Scientist: The target is an NlpC/P60 domain-containing protein from Alcaligenaceae, with this sequence: MRFFNPAGSSVAMQRWHEKYVGLPYIPGSGDCAALAERVAREVFGKTIGLPAGHASTYREQAKQILELRDSYARKIDKPVDGCPVLLIGRGRLCHIGVMCWISNEWFVLHANQSFGAVTCERLRDLTRIHWKVENFYEWV

The starting design is a 63-residue minibinder: QNINLGFFYKMSEEKQYNIYNVVKYNLQQGMTKAEIVKDLRKKVPELSKKQAEDIADFVKLQQ

Backbone model:
């Protein structure tokens, strides 16, 4: 796969997204937050302890995501590899992704419900389909 | 034997990568080619059966 050229690096974390891309998406609220928490724990050694949550509507999901933001994260001005990002979509949908620095460009790793799997997409391509960055974050 | 990936290489790089890794995961889980093709056509409805088979064969050869 030519565009994701494996780099010879002593830092094993450089291509960490490869562990997650293609994993099956299991429908349910909090799947995007659970992915971000899992990445933080497994790749970056950070234990967060997000509460389990179940939202039955998009409004409930948005409220839950914003509460997680307010309780577990702090806004940062510039993305950092592995940091969570909050995306606002059409109809004010809220979605959490994980920023990935790949080949000098920002990508977003996320639990992609429409595709049915964890995907990694260029941030600029997500903005073309109406996902706007609300902010980048760091876990606290 | 007659794998044709011209259509696949015309997809965006990230779409190729996402598809590749879904098929790779499914192969690693022991899914049959028929199951992989069915799953892939569900995810990417524009694929013909032959196109999905060619992707599955290609990813298998890379393993």

How does it sit on the target?

Colleague: All the structures and binding outcomes here are computed predictions, not laboratory measurements. The binder leans mainly on its second helix. There, Glu13 rests on target Phe3, while Glu14 forms a salt bridge with target Arg122 but lies near the like charge of target Asp125. Tyr17 nestles among target Phe3, Phe4, His17 and Val21, hydrogen bonding to the histidine. Asn18 meets target Phe115 and Thr119 and hydrogen bonds to the backbone of target Cys120.

Further along that helix, Asn21 touches target Val21, Val22 meets target Gly22 and Phe115, and Tyr25 covers target Leu23 and Pro24. From the binder's third helix, Lys43 reaches target Phe115 and Gly116.

Scientist: Judge the first trial, with Gln16Arg and Tyr17Arg in the binder: does predicted binding drop?

Colleague: Yes, it drops sharply. Binder Gln16 only grazes target Met1, and Arg16 finds no lasting partner. Arg17 merely brushes target Val21, giving up the tyrosine's packing and hydrogen bond. Binder Glu13 also leaves target Phe3, although Asn21 gains a hydrogen bond to the backbone of target Val21. A charged side chain probably suits this largely nonpolar patch poorly, but the two substitutions are not tested apart.

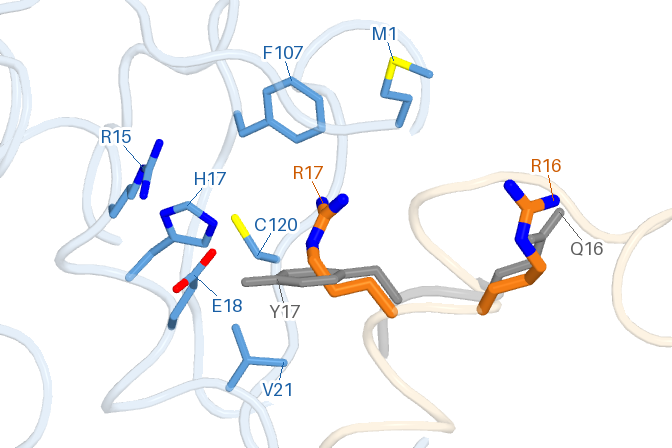
Tyr17Arg and Gln16Arg near target Met1, His17, Glu18 and Val21, with old side chains gray, new ones orange and target residues blue. In every panel, a dashed line is a polar contact in that particular model; a bond that most other predictions lack is treated as absent in the text.

Scientist: Is the Lys43Ile variant predicted to bind worse than the current lead, our starting design?

Colleague: Yes, far worse. Binder Lys43 lies against target Phe115 and Gly116, whereas the isoleucine variant has no reliable placement on the target. Lysine's long, flexible chain may fit there better than a shorter, branched one, though there are no new contacts to confirm that.

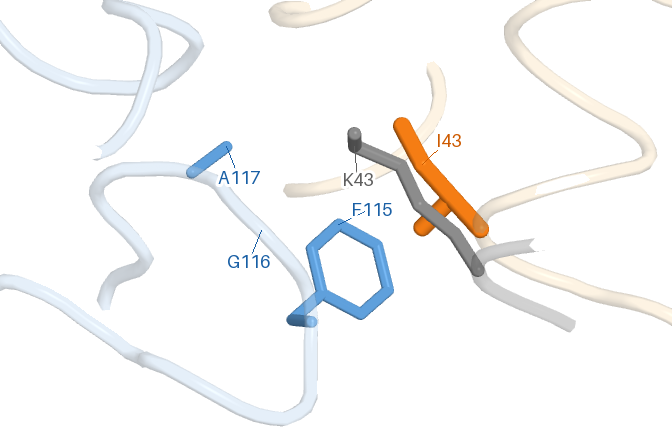
Lys43Ile beside target Phe115, Gly116 and Ala117.

Scientist: Do Glu13Tyr and Ile19Met make the binder less effective?

Colleague: Yes, much less effective in the prediction. Binder position 13 trades packing against target Phe3 for target Met1, while position 19 only skims target Phe115 with either side chain. Leaving the phenylalanine may be costly, but these modest contact changes don't fully explain so large a fall.

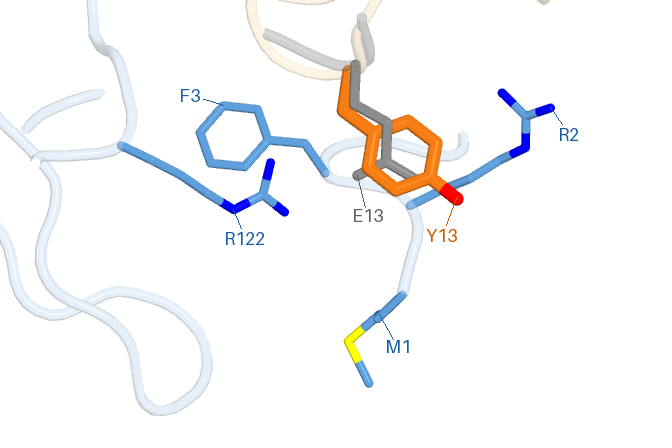
Glu13Tyr with target Met1, Arg2, Phe3 and Arg122.

Scientist: Take Val22Leu with Lys43Thr: does binding fall?

Colleague: Yes, predicted binding falls steeply. In the current lead, binder Val22 and Lys43 both touch target Phe115. With one enlarged and the other shortened, no dependable arrangement of the complex emerges. The fit around that ring may be exacting, though either substitution could be responsible.

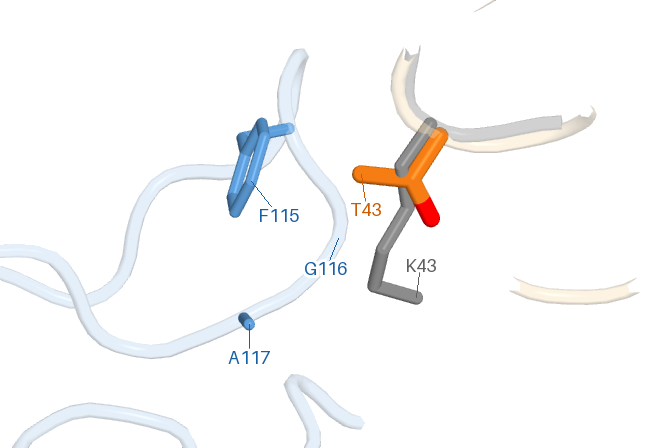
Lys43Thr, overlaid on the earlier design's pose, near target Phe115, Gly116 and Ala117.

Scientist: Is the variant with Glu13Met and Tyr25His worse than the current lead?

Colleague: Yes, it is predicted to bind far worse. The original binder residues rest on target Phe3 and on target Leu23 and Pro24, respectively, and the variant's position is uncertain. A smaller, more polar histidine might cover that leucine and proline poorly, but the methionine could matter too.

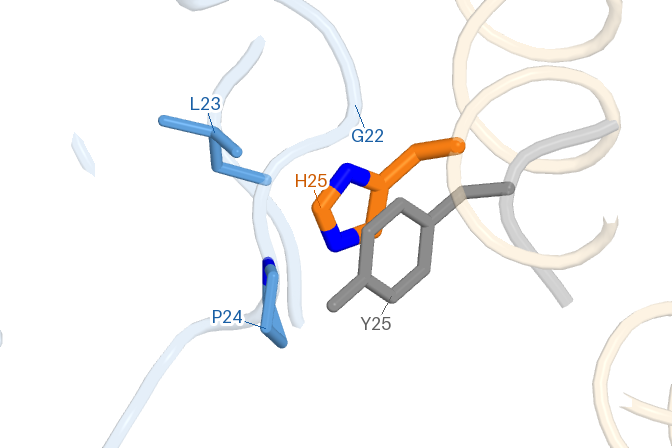
Tyr25His alongside target Gly22, Leu23 and Pro24.

Scientist: Does Asn21Lys render the binder less effective?

Colleague: No, it is predicted to be more effective, and it becomes the current lead. Like the asparagine, binder Lys21 touches target Val21, but it also forms a salt bridge with target Glu18 and a hydrogen bond to that residue's backbone. Binder Tyr17 gains a hydrogen bond to the same glutamate, and binder Glu14 now packs against target Arg122. Lysine's reach and positive charge seem to recruit an acidic partner while preserving the existing packing.

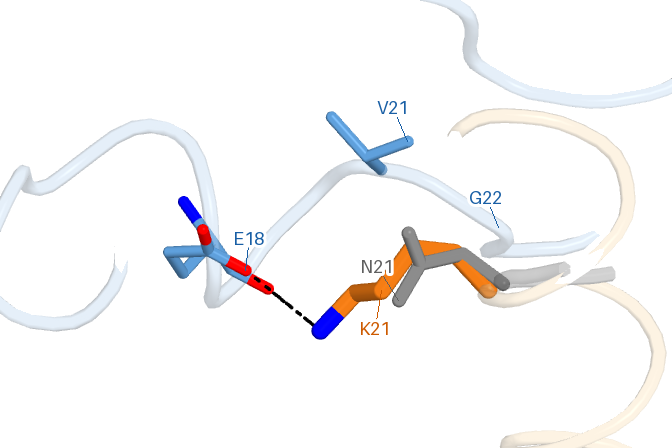
Asn21Lys with target Glu18, Val21 and Gly22.

Scientist: Judge Lys50Arg on that background: does binding drop?

Colleague: No, predicted binding holds about steady, and the substitution is not kept. At this spot in the binder's fourth helix, neither side chain stays in touch with the target. Binder Glu13 gains a hydrogen bond to the backbone of target Phe3, without evident benefit.

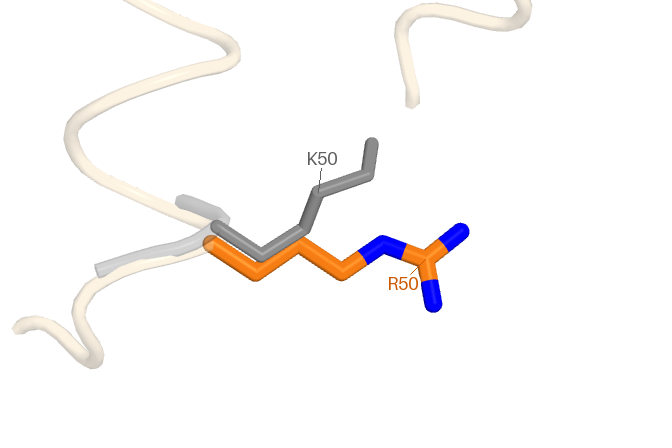
Lys50Arg, with no target residue close enough to draw.

Scientist: Is the variant with Lys15Arg and Asn18His worse at binding than the current lead?

Colleague: No, it's predicted to be better, and both substitutions carry forward. Binder position 15 has no persistent target contact before or after. His18 does what the asparagine does, lying against target Phe115 and Thr119 and hydrogen bonding to the backbone of target Cys120. Binder Glu14 loses its packing against target Arg122. The histidine ring may fill its site more snugly, but the contacts don't explain the gain or show which substitution supplies it.

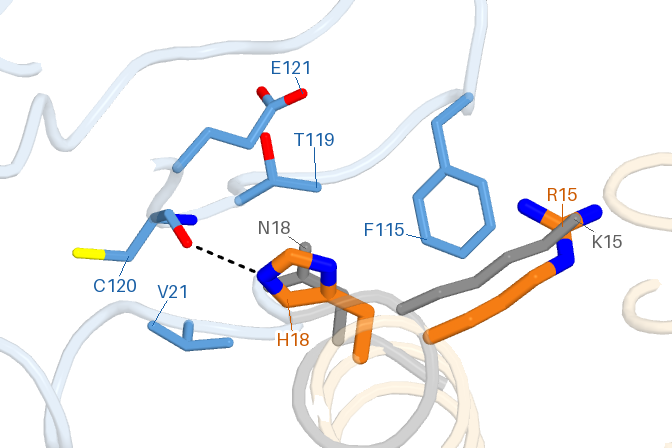
Asn18His and Lys15Arg, with target Phe115, Thr119, Cys120 and Glu121.

Scientist: Do Glu14Tyr and His18Ser leave the binder less effective?

Colleague: Yes, less effective as modelled. Binder Tyr14 removes the like charge near target Asp125 and settles against target Phe107 and Arg122. However, binder Ser18 keeps only target Phe115, losing Thr119 and the backbone bond to Cys120. Target Glu18 loses its hydrogen bond with binder Tyr17 and its salt bridge with binder Lys21, and binder Lys43 leaves target Gly116. Serine may be too short for its site, which could mask any benefit from the tyrosine.

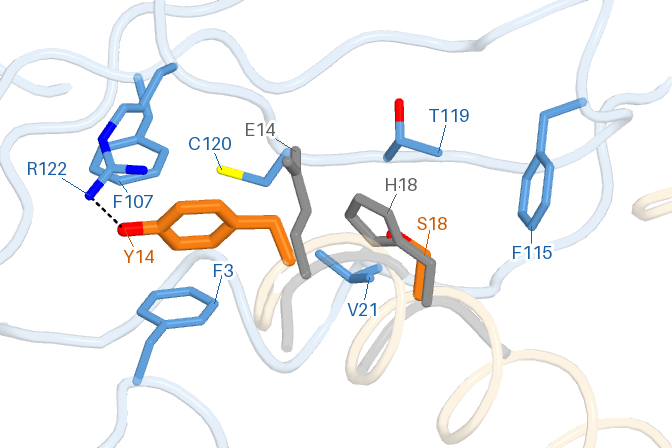
Glu14Tyr and His18Ser among target Phe107, Phe115, Thr119, Cys120 and Arg122.

Scientist: Consider Tyr17Ile with Tyr20Leu: does predicted binding drop?

Colleague: Yes, by a long way. In the current lead, binder Tyr17 contacts target Phe3, Phe4, Glu18 and Val21, and binder Tyr20 rests on target Phe4. The variant cannot be placed with confidence. Both replacements are hydrophobic, which suggests that greasiness alone cannot stand in for the flat rings or their hydroxyls.

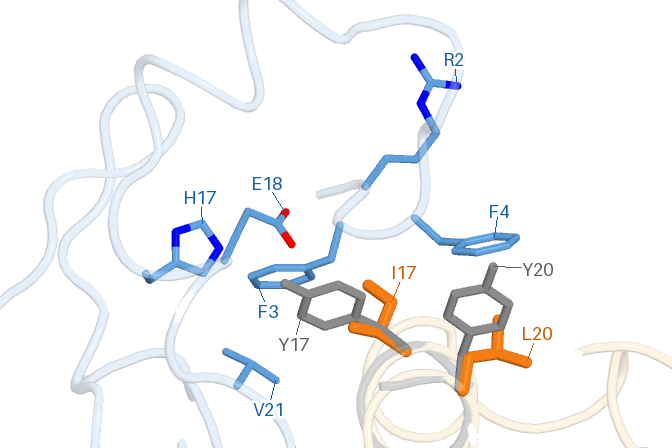
Tyr17Ile and Tyr20Leu, overlaid on the earlier design's pose, near target Phe3, Phe4, Glu18 and Val21.

Scientist: Is the variant with His18Asn and Lys21Asn worse than the current lead?

Colleague: Yes, its predicted binding is worse. This trial restores both starting asparagines. Binder Asn18 retains target Thr119 and the Cys120 backbone bond but loses Phe115. Binder Asn21 retains target Val21 but loses both the salt bridge and the backbone bond to Glu18. Binder Tyr17 also gives up its hydrogen bond to that glutamate. New packing, of binder Tyr17 against target His17 and binder Glu14 against target Phe3, apparently doesn't compensate. That fits the earlier gain from lysine alone.

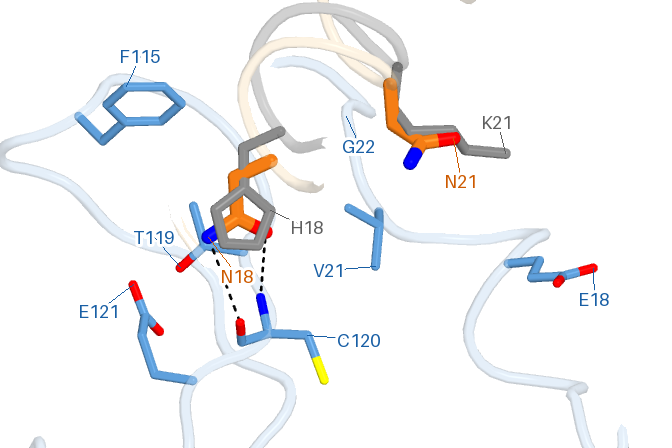
His18Asn and Lys21Asn with target Glu18, Val21, Phe115, Thr119 and Cys120.

Scientist: Do Tyr20Met and Lys21Tyr render the binder less effective?

Colleague: Yes, it is expected to be far less effective. The substitutions remove the ring resting on target Phe4 and the charge paired with target Glu18. Either loss could plausibly hurt, but there is no trustworthy bound structure to show what the replacements do.

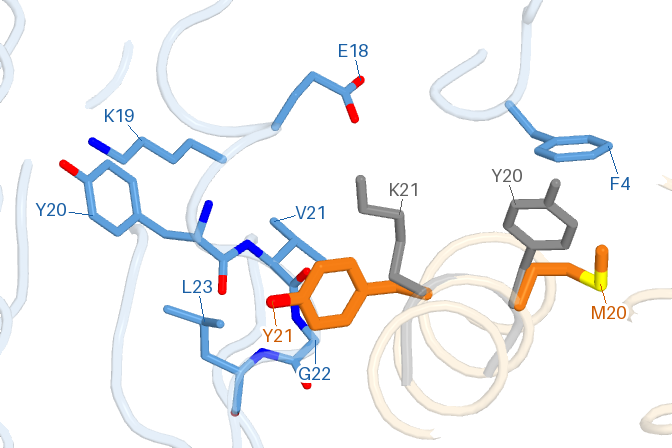
Lys21Tyr and Tyr20Met, overlaid on the earlier design's pose, near target Phe4, Glu18 and Val21.

Scientist: Judge Tyr17His with Lys60Leu: does binding fall?

Colleague: Yes, computed binding falls heavily, and how the variant sits is unresolved. Binder Lys60, in the fourth helix, has no regular target partner, so the closely packed Tyr17 is the likelier cause. Histidine is aromatic but smaller and more polar, and may not span from the target's phenylalanines to its Glu18. An effect of the leucine on the binder's fold remains possible.

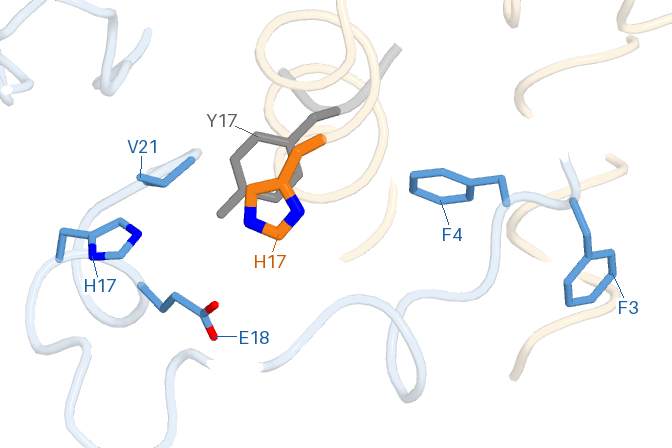
Tyr17His with target Phe3, Phe4, His17, Glu18 and Val21.

Scientist: Is the variant with Lys21Phe and Tyr25Arg predicted to bind worse than the current lead?

Colleague: Yes, worse. Binder Phe21 lies against target Glu18 and Val21 without the lysine's salt bridge or hydrogen bond. Binder Arg25 bonds to the backbones of those same residues and touches target Gly22 and Leu23, but gives up the tyrosine's contact with Pro24. Binder Tyr17 gains a hydrogen bond to target His17. The added hydrogen bonds seem not to repay the lost charge pairing and ring packing.

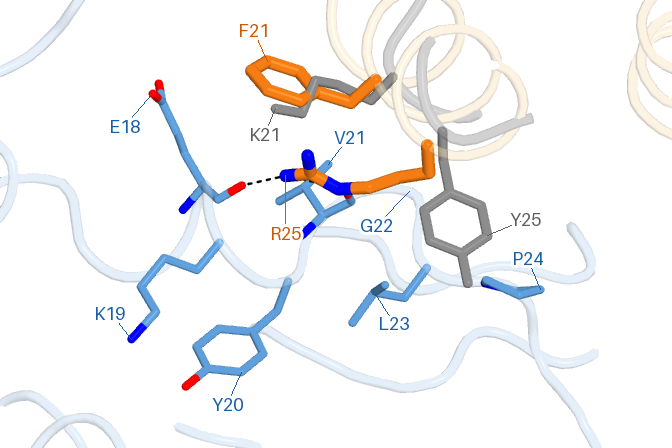
Tyr25Arg and Lys21Phe beside target Glu18, Val21, Gly22, Leu23 and Pro24.

Scientist: Do Tyr17Met and Lys21His make the binder less effective?

Colleague: Yes, much less effective, according to the prediction. Binder Met17 touches only target His17 in place of the tyrosine's partners, and binder His21 keeps only target Val21. The binder shifts, and its Glu14 is no longer near target Asp125. Neither replacement holds target Glu18, so the pair probably removes an anchor for the helix.

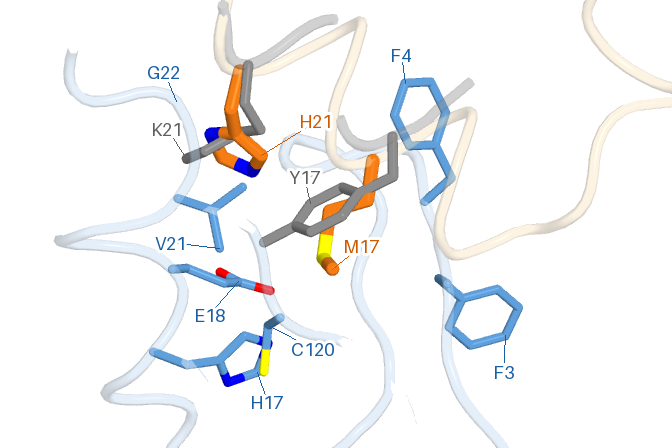
Tyr17Met and Lys21His with target Phe3, Phe4, His17, Glu18 and Val21.

Scientist: Take Glu14Val with Phe58Trp: does predicted binding drop?

Colleague: No, it climbs, and both substitutions are kept. Binder Val14 removes the negative charge near target Asp125 and packs against target Phe3. In the binder's fourth helix, Phe58 has no sustained target contact, but the larger Trp58 reaches target Phe4 and Pro6. Binder Tyr9 also meets that proline, and binder Glu13 gains packing and a salt bridge with target Arg2. Less repulsion and fuller coverage of this loop may both help, though their shares can't be separated.

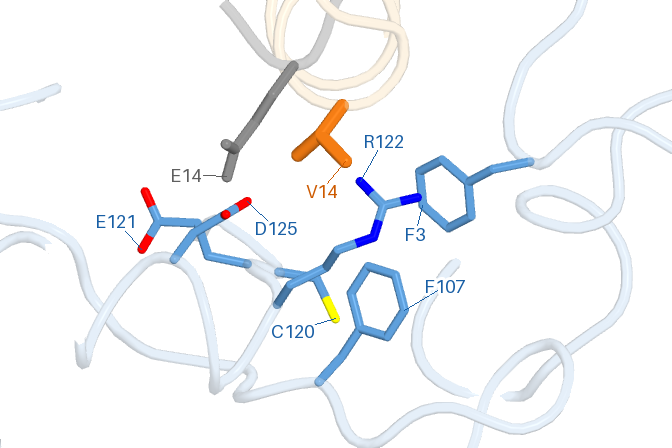
Glu14Val with target Phe3, Phe107, Arg122 and Asp125.

Scientist: Which design is best overall?

Colleague: The one carrying Glu14Val, Lys15Arg, Asn18His, Asn21Lys and Phe58Trp. It has a confidently modelled interface and is predicted to bind far better than the start. Its sequence is: QNINLGFFYKMSEVRQYHIYKVVKYNLQQGMTKAEIVKDLRKKVPELSKKQAEDIADWVKLQQ

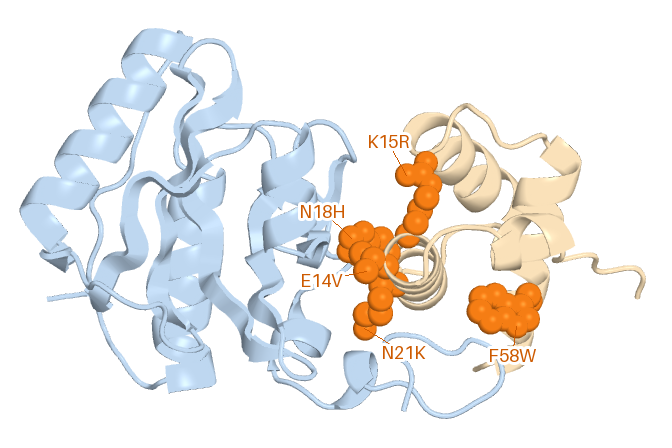
The whole final complex, with the target pale blue, the binder pale orange and side chains that differ from the start as orange spheres.

Scientist: So what does this target want from a binder?

Colleague: The predictions favor a helix built around Tyr17 and Lys21. The tyrosine sets its ring among target Phe3, Phe4 and Val21, and both residues engage target Glu18. Lys21 has the cleanest support, as it improves predicted binding on its own.

Around target Phe115, they favor keeping binder Val22 and the long Lys43, with a residue at 18, such as histidine, that can hydrogen bond to the backbone of target Cys120. They also favor aromatic cover for the target's loops, with binder Tyr25 on Leu23 and Pro24, binder Tyr20 on Phe4, and binder Trp58 on Phe4 and Pro6. At binder positions 13 and 14, the favored design has a glutamate facing target Arg2 and a nonpolar valine. Most of these preferences rest on paired substitutions, so they are less certain.

The predictions argue against isoleucine at binder position 43 and, more tentatively, against replacing Tyr17, shrinking position 18 to serine, or giving up the positive charge at 21.